Engineer: A tryptophan on a helix marks this site on a LytTR family DNA-binding domain-containing protein from Paenibacillus. The binder is an antibody Fv, numbered sequentially along each chain.

Target: MEIYGVGASADGKDIQKFDLMEDVEYIKVRNKIPVFHTTKGVFYQVVTLKQLEAWLYPYGFRKLDKTNLVNIAKITKVDYENRLVYFENGSYTTVSIYKLPELKKMLEERDDIL

Starting binder: VH: QVQLVQSGAEVKKPGSSVKVSCKASGGSINQFIVSWVRQAPGQGLEWMGWIIPIGGITNYAQKFQGRVIITADESSNTAYMELNSLKSEDTAVYYCAKIDFLFLMPPPPPDPSDFYIWGQGTMVTVSS VL: DIVLTQTPLSLPVSLGDQASISCRSSQSLLDSNGVNFLHWYLQKPGQSPKLLIYKASNRASGVPDRFSGSGSGTDFTLKISRVEAEDLGVYFCSQIINFKSITFGAGTKLELK

Analyst: That is target W55, and the site also spans neighboring strands. All structures and outcomes here come from computation, not experiment.

Engineer: Claim: the heavy P109K mutant binds better than the starting design. Agree or disagree?

Analyst: Disagree; predicted binding is about equal. This CDR-H3 proline rests against target W55, while lysine finds no lasting partner, and light N98 loses its hydrogen bond to target Y4. Both contacts appear dispensable.

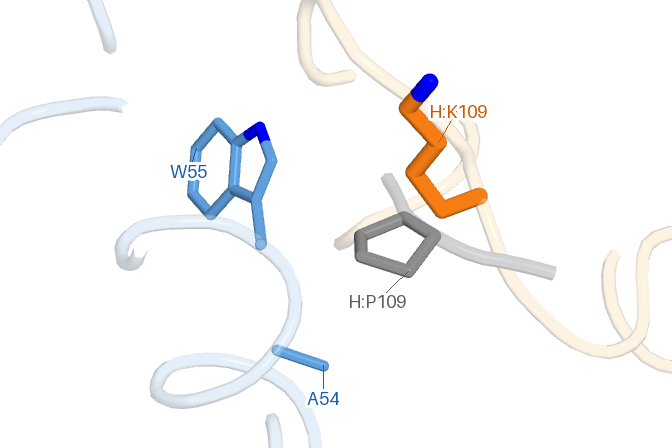
Heavy P109K beside target A54 and W55, with the old side chain gray, the new one orange and target residues blue. The close-ups each come from a single predicted structure, whose polar contacts are dashed; the text goes by what most predictions agree on, which may be fewer bonds.

Engineer: Assume heavy M105I/light N33L is introduced. Is binding predicted to drop?

Analyst: Yes, sharply. Heavy M105 in CDR-H3 lies against target I3, Y4 and W55. Light N33 in CDR-L1 touches target M1 and hydrogen-bonds to the E2 backbone, which leucine's side chain cannot do. The mutant has no reliable placement, and either substitution could be responsible.

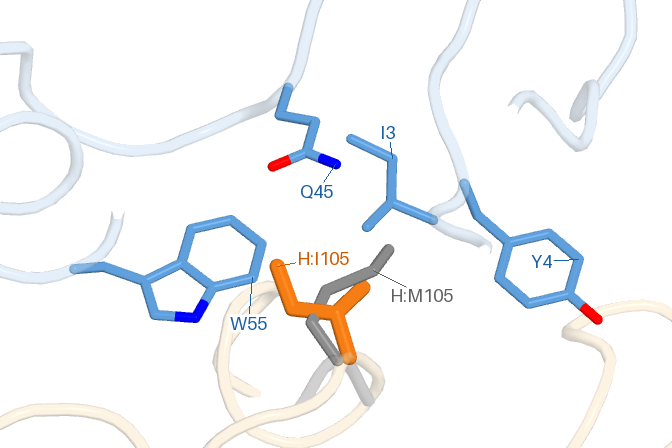
Heavy M105I near target I3, Y4, Q45 and W55.

Engineer: Is binding gained or reduced with light F99L?

Analyst: Neither; it is predicted to stay level. In CDR-L3, leucine keeps phenylalanine's contact with target I15 but misses Y4, as does the hydrogen bond from light N98. A smaller hydrophobic side chain seems sufficient.

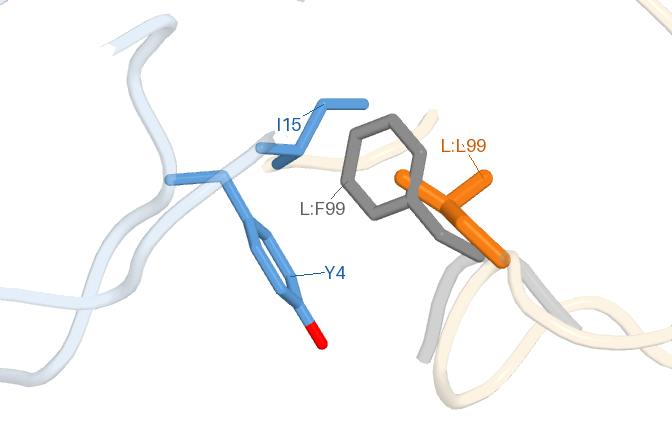
Light F99L near target Y4 and I15.

Engineer: Label heavy P106N as gain, loss or neutral.

Analyst: A predicted loss. This CDR-H3 proline sits against target M1 and I3; with asparagine, the pose becomes uncertain. Proline may both stiffen the loop and fit that nonpolar patch.

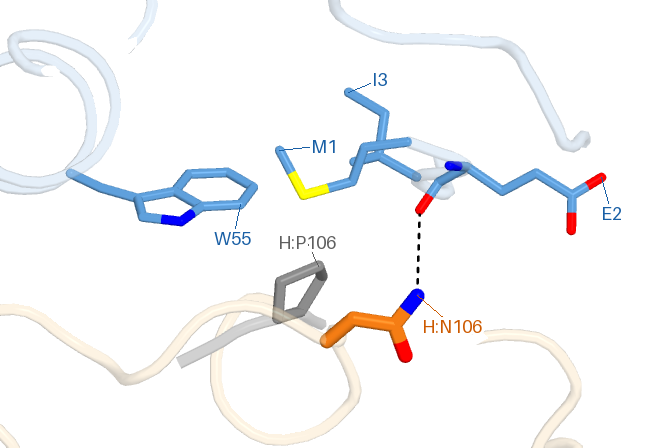
Heavy P106N near target M1, I3 and W55.

Engineer: Does heavy M105W/light N33Y make a weaker binder?

Analyst: Yes, a much weaker one in the prediction, again without a trustworthy pose. Bulky rings may crowd the methionine's space by target I3 and Y4, or disrupt the asparagine's bond to target E2. The effects cannot be separated.

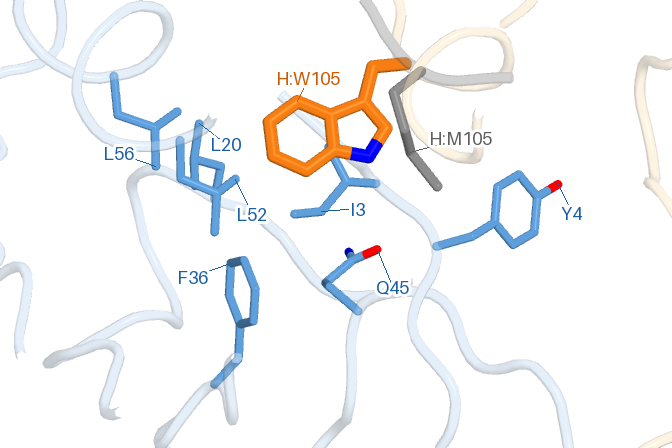
Heavy M105W near target I3, Y4, F36 and L52.

Engineer: Claim: heavy F101W/L102Y beats the running best. Agree or disagree?

Analyst: Agree, it is predicted to bind better, and both CDR-H3 substitutions carry forward. Tryptophan keeps phenylalanine's contacts with target Y4, G5, Q45 and V46, adding V6 and V47. Tyrosine keeps leucine's with target V47 and W55, adds Q51, and hydrogen-bonds to the Q51 and L52 backbone. Heavy P106 loses target I3. Broader rings and a hydroxyl plausibly help, though neither substitution earns sole credit.

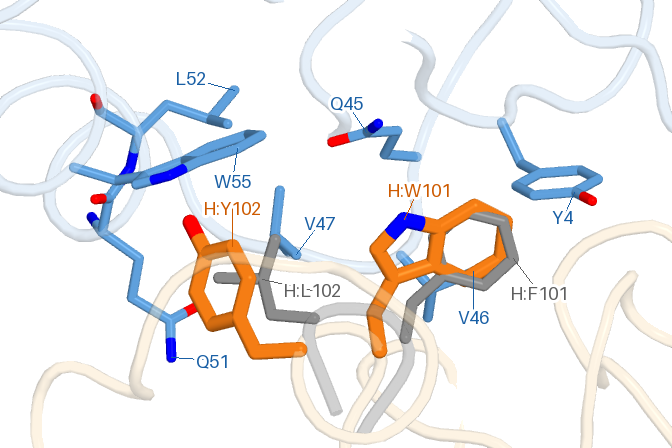
Heavy F101W/L102Y among target Y4, V46, V47, Q51 and W55.

Engineer: Suppose heavy W101L follows. Is binding predicted to drop?

Analyst: Yes, steeply. Leucine retains only target Q45 and V46, and heavy Y102 loses target V47. New contacts with target Y4 from heavy L104 and the light I97 backbone do not compensate. This broad surface appears to need a large ring.

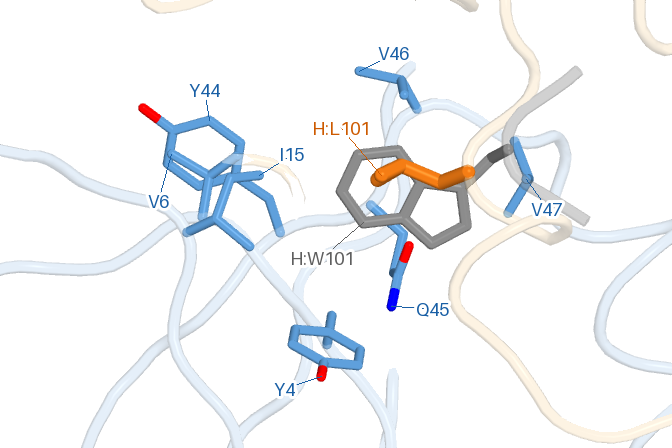
Heavy W101L near target Y4, V6, Q45, V46 and V47.

Engineer: Is binding gained or reduced with heavy D100P/light I97Y?

Analyst: Neither, by prediction. The CDR-H3 aspartate only grazes target Q51, the CDR-L3 isoleucine has no persistent contact, and neither replacement engages. Elsewhere, gains may offset losses: light K100 forms a salt bridge with target D14, for example, while heavy Y102 loses packing against target V47 and Q51.

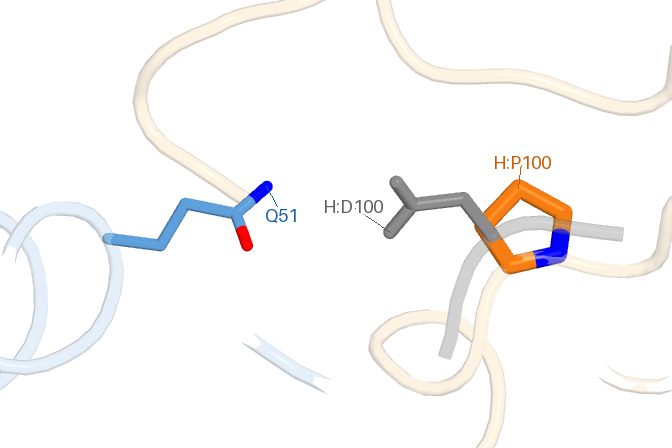
Heavy D100P near target Q51.

Engineer: Is heavy G55F a gain, a loss or neutral?

Analyst: A predicted gain, and the new running best. This CDR-H2 glycine merely brushes target Y44. Phenylalanine reaches target V6, K13 and Y44, although heavy I54 gives up Y44. The ring probably covers nonpolar surface that glycine leaves open.

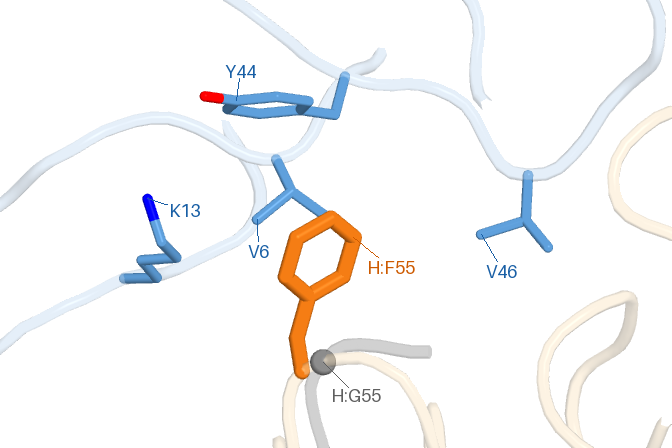
Heavy G55F near target V6, K13 and Y44.

Engineer: Might heavy P110L/light I97H weaken the binder?

Analyst: It is modelled as roughly equivalent. Neither original residue holds the target steadily. The CDR-H3 leucine picks up target Q51, apparently to little effect, and the histidine stays unengaged.

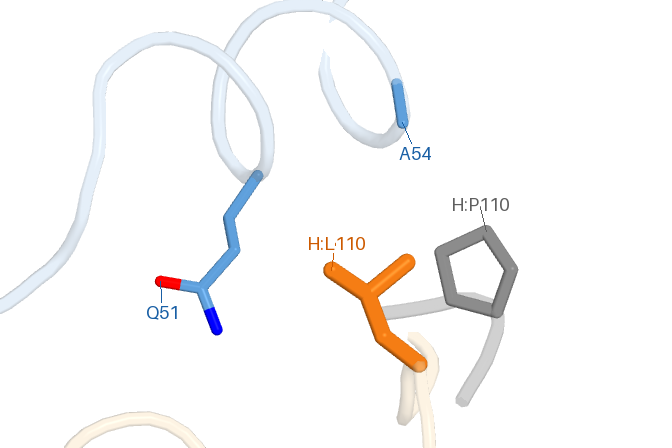
Heavy P110L near target Q51 and A54.

Engineer: Claim: heavy P107Y improves on the running best. Agree or disagree?

Analyst: Agree, predicted binding rises, so it carries forward. The CDR-H3 proline touches only target W55. Tyrosine adds target M1, Q45, L52 and L56 and hydrogen-bonds to Q45, suggesting a hydrophobic pocket with a polar partner. Heavy P108 gains target W55 and Y59, and heavy W101 gains I15, though heavy Y102 sheds several contacts.

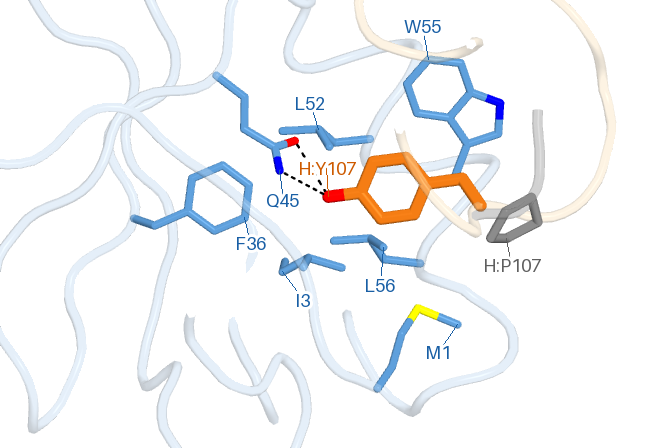
Heavy P107Y among target M1, Q45, L52, W55 and L56.

Engineer: Assume the reversion heavy F55G. Is binding predicted to drop?

Analyst: Yes. The ring's packing against target V6 and Y44 disappears. A glycine backbone hydrogen bond to target Y44 and renewed packing there by heavy I54 apparently cannot replace it.

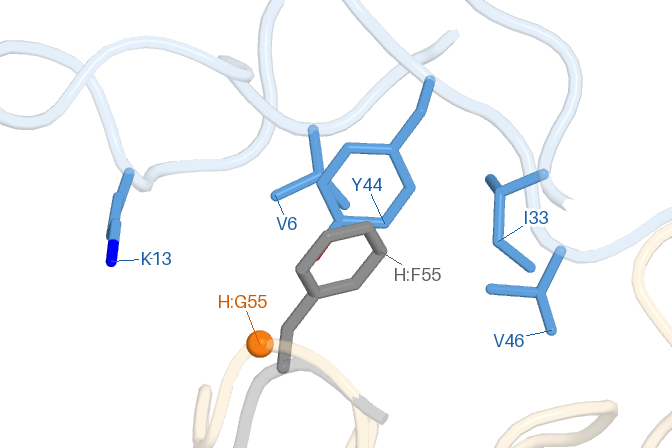
Heavy F55G near target V6, K13 and Y44.

Engineer: Is binding gained or reduced with heavy P106L?

Analyst: Greatly reduced, in the prediction. Leucine keeps target M1 but loses I3. Heavy M105 also loses target Y4, and heavy Y107 loses packing on Q45 and L52, despite gains elsewhere. Since polar asparagine and nonpolar leucine both fare worse, proline's shape probably positions its neighbors.

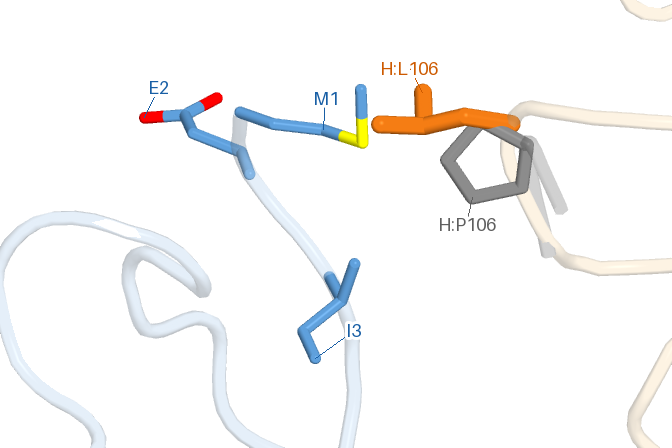
Heavy P106L near target M1, E2 and I3.

Engineer: Label heavy Y107W/P110H as gain, loss or neutral.

Analyst: A predicted loss. Tryptophan stays in the pocket but loses target M1 and the Q45 hydrogen bond. Heavy P110 by now touches target A54 and makes a backbone hydrogen bond to W55; histidine only leans on W55. Heavy P108 and P112 lose that tryptophan too. The missing hydroxyl may matter, but either substitution could contribute.

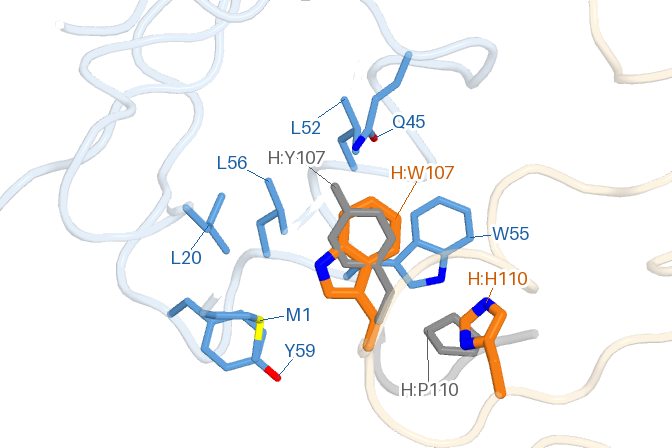
Heavy Y107W/P110H near target Q45, L52, W55 and L56.

Engineer: Would heavy N30L give a weaker binder?

Analyst: Yes, weaker as computed. Both residues at this CDR-H1 position scarcely reach target V46, so local contacts do not explain it. Heavy P110 and P112 lose contacts around target W55, perhaps an indirect effect.

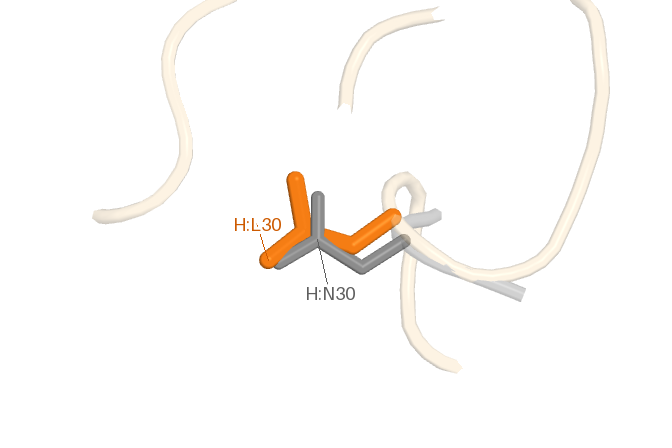
Heavy N30L, with no target residue close enough to draw.

Engineer: Claim: heavy M105Q binds better than the running best. Agree or disagree?

Analyst: Disagree; it is predicted to bind worse. Glutamine keeps target Y4 and hydrogen-bonds to its backbone and to Q45, but loses methionine's contact with I3. Heavy P108, P110 and P112 also lose helix-side contacts. The new bonds may not repay burying a polar group.

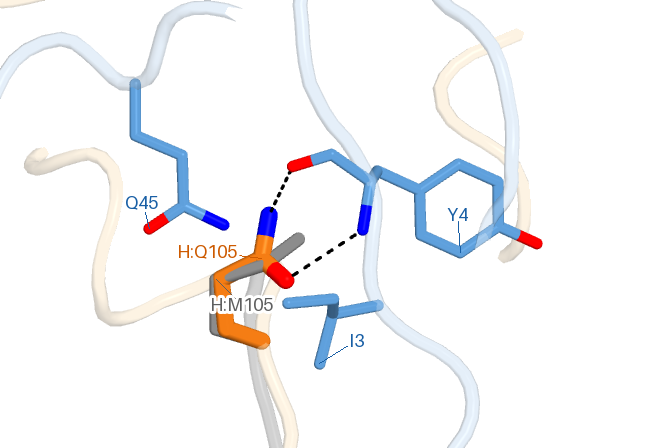
Heavy M105Q near target I3, Y4 and Q45.

Engineer: Which design is best overall?

Analyst: Heavy G55F/F101W/L102Y/P107Y, with the light chain unchanged. It has a confidently modelled interface and is predicted to bind far better than the start.

Final binder: VH: QVQLVQSGAEVKKPGSSVKVSCKASGGSINQFIVSWVRQAPGQGLEWMGWIIPIFGITNYAQKFQGRVIITADESSNTAYMELNSLKSEDTAVYYCAKIDWYFLMPYPPPDPSDFYIWGQGTMVTVSS VL: DIVLTQTPLSLPVSLGDQASISCRSSQSLLDSNGVNFLHWYLQKPGQSPKLLIYKASNRASGVPDRFSGSGSGTDFTLKISRVEAEDLGVYFCSQIINFKSITFGAGTKLELK

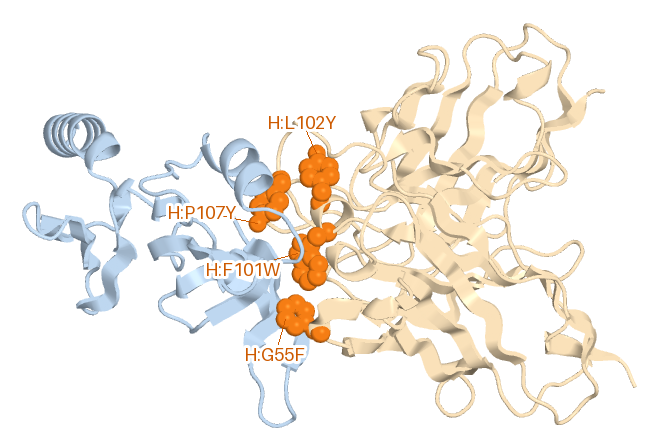
The final complex, with the target pale blue, the binder pale orange and side chains that differ from the start as orange spheres.

Engineer: What does this target want from a binder?

Analyst: The predictions favor aromatic coverage: heavy W101 over target I15 and Q45 to V47, heavy F55 against target V6 and Y44, and heavy Y107 beside target L52, W55 and L56, hydrogen-bonding to Q45. Heavy Y102 adds packing on target W55, though its separate benefit is unknown.

They also favor keeping flexible, nonpolar heavy M105 and rigid heavy P106 against target I3, and, less certainly, light N33 at the target E2 backbone. Heavy 109 and light 99 tolerate the substitutions tried. Avoid shrinking heavy 55 or 101 to glycine or leucine respectively, replacing heavy P106, or trading nonpolar packing at heavy 105 for hydrogen bonds.